Biochemist: The target is a probable extracytoplasmic function alternative sigma factor from Lentisphaera, and the binder is a 93-residue minibinder.

Target: MEHYTRQTLLQKIKDTHSEDSWNEFVKIYRPYIYHVIRSFGVKHDEIEDYVQNTLLVCWKKLPEFNYEPQKGCFRYWLCRVAKSMVCNHGRKFRRRAELDKKIEIPTMLSPEIEEISDREWIDFITKMAWGNIKTNLSENARLSFEALMEGESLDSISERLSIPRNTISVNKKRITQKMLKEIQQLKRELG

Starting design: NEKKFYDRFGFDFALMLAFEELIKLLEGGKLSPSEKKRLYRIVKRLKKKGKKSPNISKKSKKRVDDLEKAIDNEDLEELEDLYDFYFDDDDDD

How does the design sit?

Structural biologist: Every structure and binding outcome here is a computer prediction, not a measurement. The binder's first helix lays F5, Y6, F9, F13, M16 and L17 against a largely hydrophobic target surface that includes W130, F145, M149, L180 and I183. From its second helix, R41 and R45 reach the target's acidic E114 and E115. Each trial is made from the best design so far, the incumbent, and compared with it.

Biochemist: The first trial is N1D, in a loop where the asparagine only grazes target E150. What happens?

Structural biologist: It scores below the starting design. The aspartate also grazes E150, so repulsion between the acids is a plausible cause.

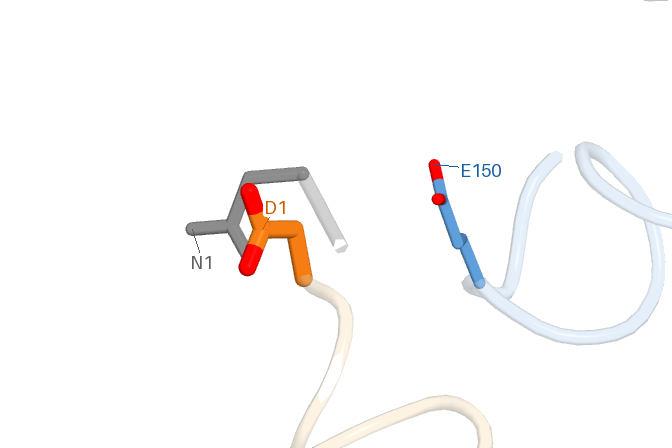
N1D beside target E150, with the old side chain gray, the new one orange and the target's residues blue. Here and below, any dashes link polar atoms that lie close in one sampled model; a bond that most other predictions lack is treated as absent in the text.

Biochemist: What about R45E? That arginine on helix 2 forms a salt bridge with target E115 and rests against target R119.

Structural biologist: It is predicted to bind worse. The glutamate puts a negative charge near E115, probably turning attraction into repulsion.

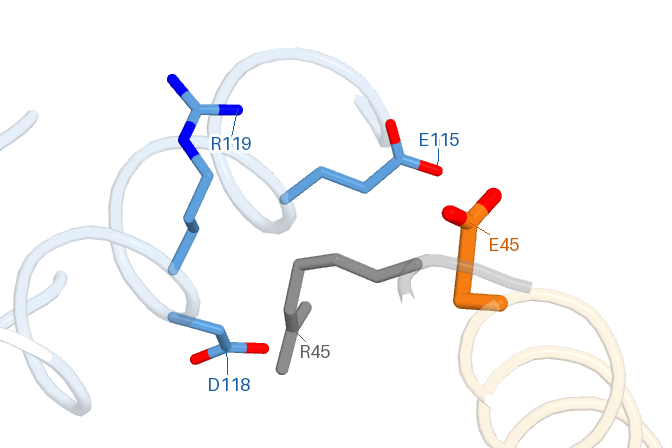
R45E with target E115, D118 and R119.

Biochemist: On helix 1, F5 nestles among target W130, F145, E146 and M149. How does F5R fare?

Structural biologist: It is a large predicted loss, and the binder can no longer be placed reliably. A charged side chain is presumably a poor substitute for a ring among these mostly nonpolar neighbors.

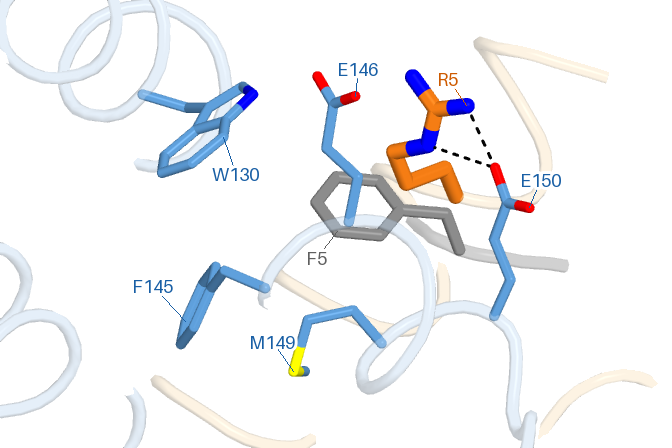
F5R with target W130, F145, E146 and M149.

Biochemist: And N1S together with L17A? N1 brushes target E150, while L17 on helix 1 lies against target I122, L180 and I183.

Structural biologist: The pair scores far below the incumbent, with no dependable binding arrangement. Shortening the leucine could leave a hydrophobic gap, but the trial does not separate the two edits.

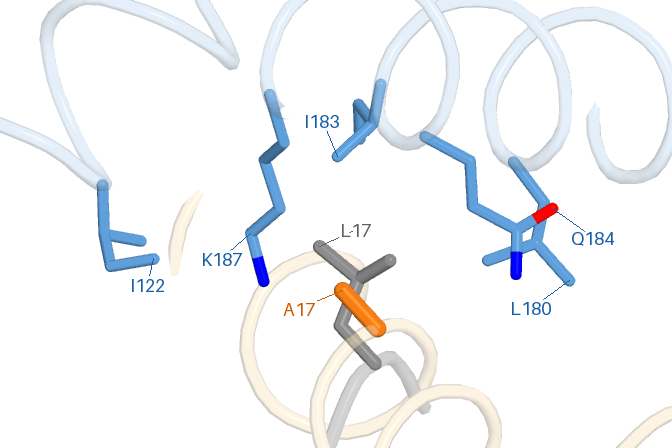
L17A with target I122, L180 and I183.

Biochemist: E20, further along helix 1, hydrogen-bonds to target Q184. What does E20Y do?

Structural biologist: It gives a predicted loss. Tyrosine leans on Q184 without the hydrogen bond, and that contact apparently does not compensate.

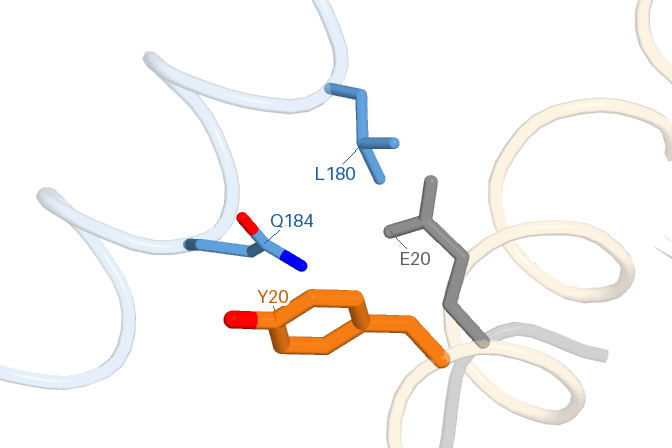
E20Y with target L180 and Q184.

Biochemist: G10 on helix 1 makes only glancing contact with target T126. What about G10L?

Structural biologist: It is predicted to bind far better and becomes the incumbent. Leucine fits against target D123, T126 and K127. Elsewhere, binder K4 gains a hydrogen bond to the backbone of target E150, binder R8 meets that same glutamate, and binder F13 reaches T126, although binder F5 loses target F145. Leucine probably fills empty space against the carbon-rich parts of polar side chains, and it also favors a helix more than glycine does.

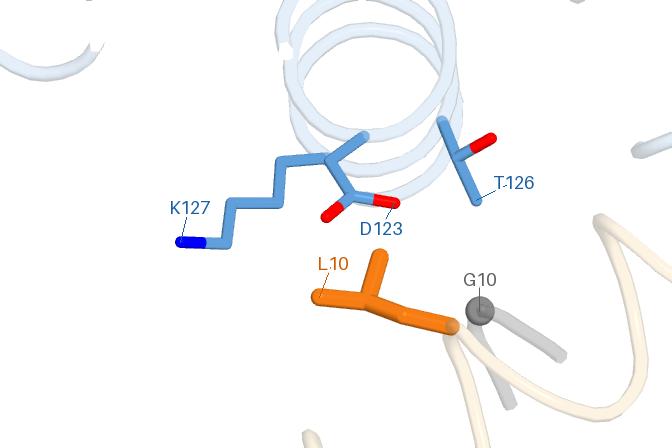
G10L with target D123, T126 and K127.

Biochemist: With L10 carried forward, how does F9Y fare? That phenylalanine on helix 1 touches target T126, W130, F145, M149 and M179.

Structural biologist: It scores far below the incumbent. Tyrosine keeps those partners except F145. Binder Y6 loses W130, while binder F5 regains F145 and binder D12 meets M149. The added hydroxyl may be costly to bury in so nonpolar a site.

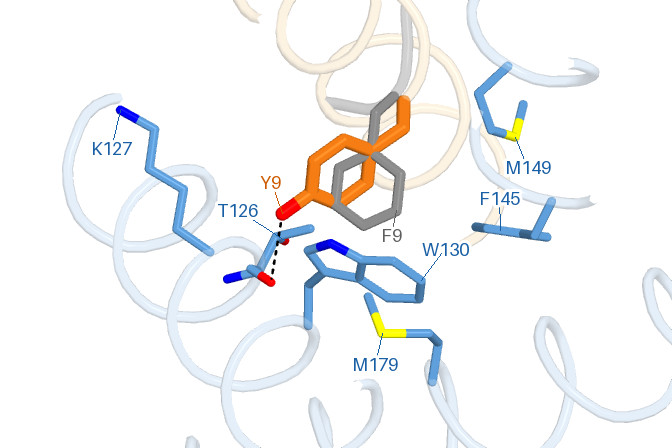
F9Y with target T126, W130, F145, M149 and M179.

Biochemist: Y6, on the same helix, rests against target K127 and W130. What comes of Y6I?

Structural biologist: A large predicted loss, with the binder's placement left uncertain. Isoleucine is shorter and branched, and likely cannot reproduce the ring's broad contact.

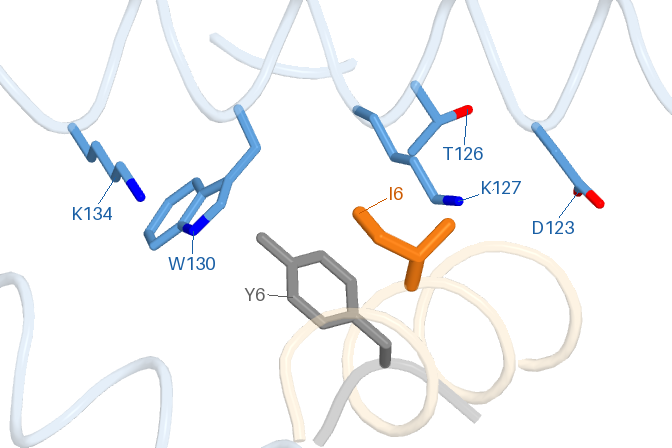
Y6I with target K127, W130 and their neighbors.

Biochemist: How about M16Y with E20K? In the incumbent, these helix 1 residues touch target T176 and L180, respectively.

Structural biologist: That design is predicted to bind far worse. Y16 contacts both and hydrogen-bonds to target Q177, K20 stays on L180, and the backbone of binder D88 bonds to target K173. Binder F13, however, loses L180. The added contacts may come at the expense of better packing, though neither edit can be blamed alone.

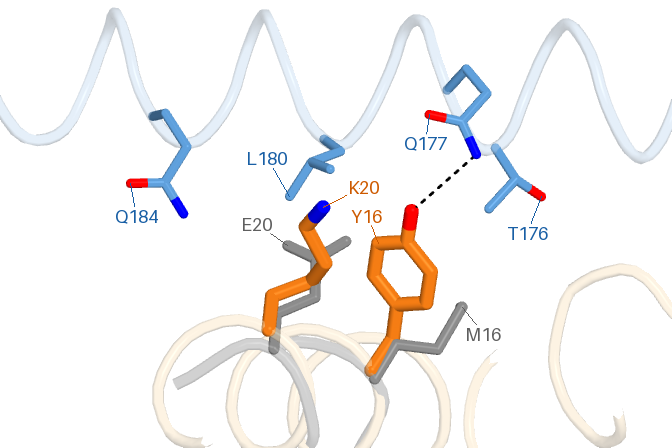
M16Y and E20K with target T176, Q177, L180 and Q184.

Biochemist: K49 on helix 2 forms a salt bridge with target D123. What happens with K49W?

Structural biologist: It scores far below the incumbent. Tryptophan finds no lasting partner and the binder shifts, with its K4 and F5 losing target E150 and its Y6 losing target K127. The salt bridge may help hold the binder in register.

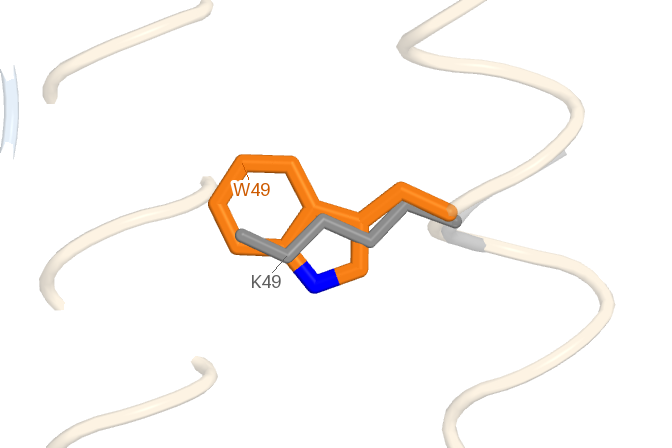
K49W, with the old binder laid onto the new pose and no target residue near enough to draw.

Biochemist: And R8D? That arginine on helix 1 lies against target M149 and E150.

Structural biologist: The predicted loss is large. The binder docks differently, and the aspartate makes no consistent target contact. A short acid probably lacks arginine's reach and is unwelcome near E150.

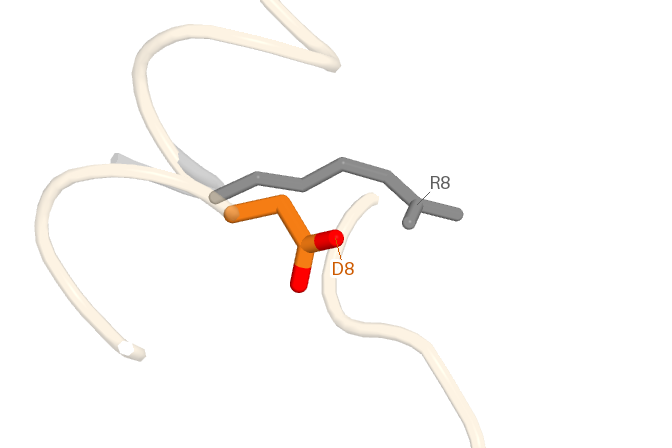
R8D, with the old binder superimposed on the new pose and no target residue within drawing range.

Biochemist: What if Y6R and R8A come together? Y6 touches target K127 and W130, and R8 touches target M149 and E150.

Structural biologist: They score far below the incumbent. The binder again sits differently, with R6 against M149 and A8 lacking a stable partner. Both positions suffer when edited singly to other residues, so either edit could contribute.

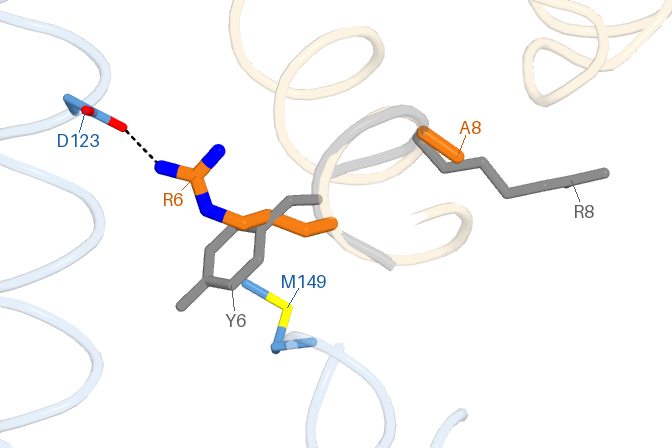
Y6R and R8A with target D123 and M149, the old binder laid onto the new pose.

Biochemist: D89, in the binder's C-terminal loop, has no persistent contact with the target. What does D89S do?

Structural biologist: It scores about level, so the incumbent stays. Serine grazes target K172, and binder D92 meets target L154. These peripheral contacts seem to add little.

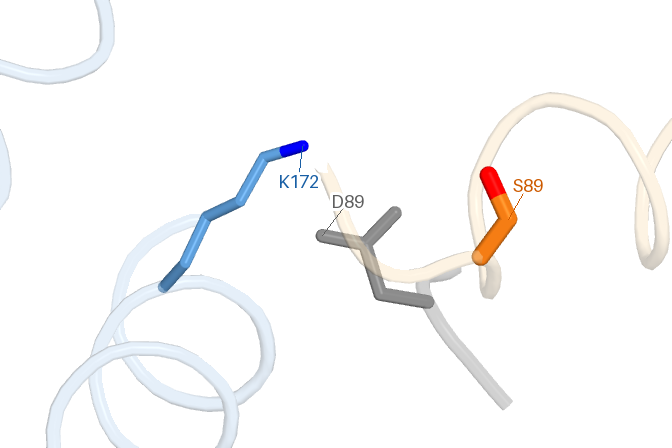
D89S with target K172.

Biochemist: D91, in that loop, also lacks a regular target partner. How does D91Q compare?

Structural biologist: Predicted binding is essentially unchanged, and the edit is not kept. Glutamine finds no partner either, which likely explains why.

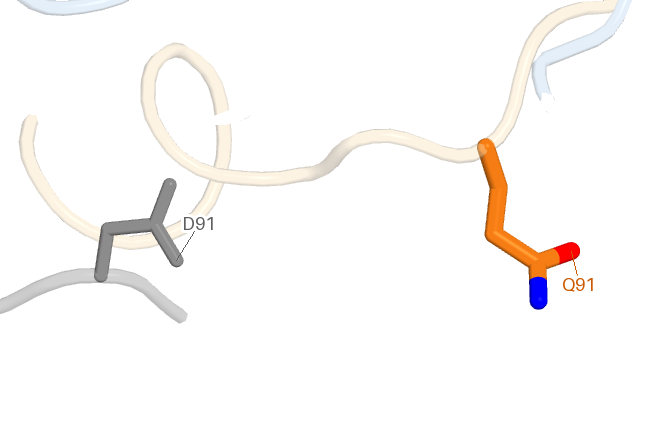
D91Q, with the old binder overlaid on the new pose and no target residue close enough to show.

Biochemist: What about F9M with R45Q? F9 sits among target T126, W130, F145, M149 and M179, while R45 pairs with target E115 and rests on target R119.

Structural biologist: Together they give a predicted gain, and both enter the incumbent. M9 keeps only W130, but binder F5 regains F145 and binder D12 meets M149. Q45 stays against R119 and hydrogen-bonds to the backbone of E115. Flexible methionine may let its neighbors settle while glutamine preserves a polar link, but the credit belongs to the pair.

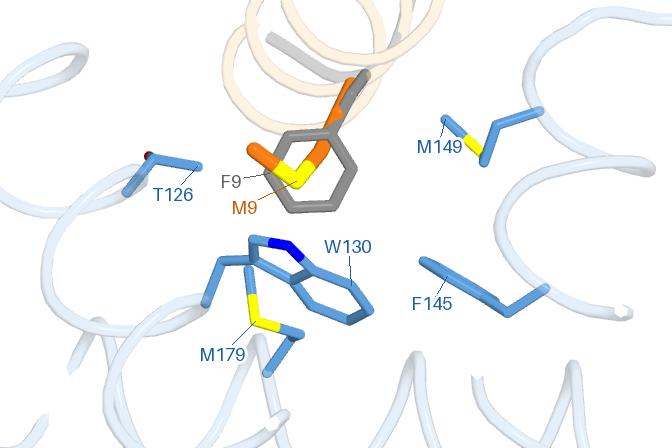
F9M with target T126, W130, F145, M149 and M179.

Biochemist: And Q45R with F87L? Q45 has those contacts with target E115 and R119, while F87 on helix 4 makes no sustained contact.

Structural biologist: That scores about the same as the incumbent, so neither is kept. R45 restores the salt bridge and keeps R119, while L87 skims target K172, K173, T176 and Q177. Arginine and glutamine may serve similarly at position 45, unless F87L masks a difference.

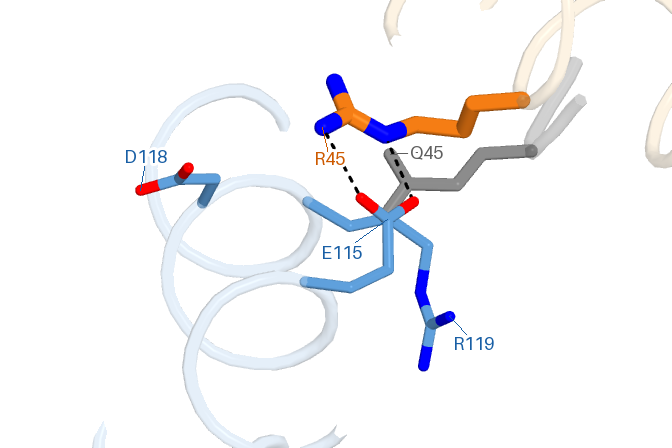
Q45R with target E115, D118 and R119.

Biochemist: Which design is best overall?

Structural biologist: The one carrying F9M, G10L and R45Q. It is predicted to bind far better than the start, and its interface is modelled with confidence.

Final design: NEKKFYDRMLFDFALMLAFEELIKLLEGGKLSPSEKKRLYRIVKQLKKKGKKSPNISKKSKKRVDDLEKAIDNEDLEELEDLYDFYFDDDDDD

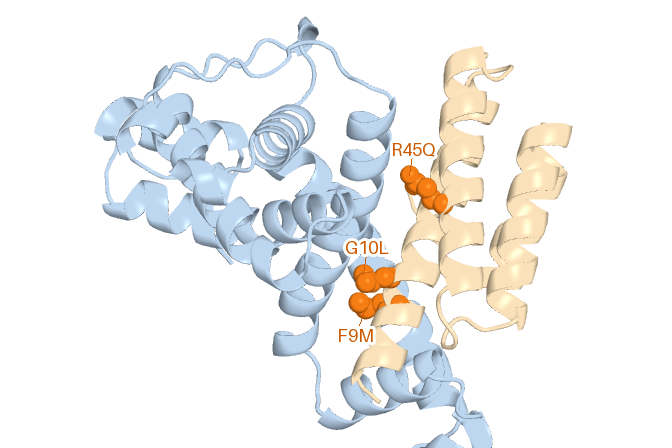
The final complex, with the target pale blue, the binder pale orange and the side chains that differ from the start as orange spheres.

Biochemist: So what does this target want from a binder?

Structural biologist: The predictions favor a well-filled hydrophobic face on helix 1. That means aromatic rings at binder positions 5 and 6 against target W130, and leucine at 10 against target D123, T126 and K127, the clearest single gain. Position 9 suits nonpolar methionine or phenylalanine. Binder F13, M16 and L17 cover the target patch around T176, L180 and I183, though none is tested alone.

Around that face, the predictions favor partners for the target's acids: binder R8 beside target E150, binder K49 with target D123, and glutamine or arginine at 45 near target E115. They disfavor acids at binder positions 1, 8 and 45, arginine at 5, isoleucine at 6, tyrosine at 9 or 20, and tryptophan at 49. The edits tried in the binder's C-terminal loop make little predicted difference.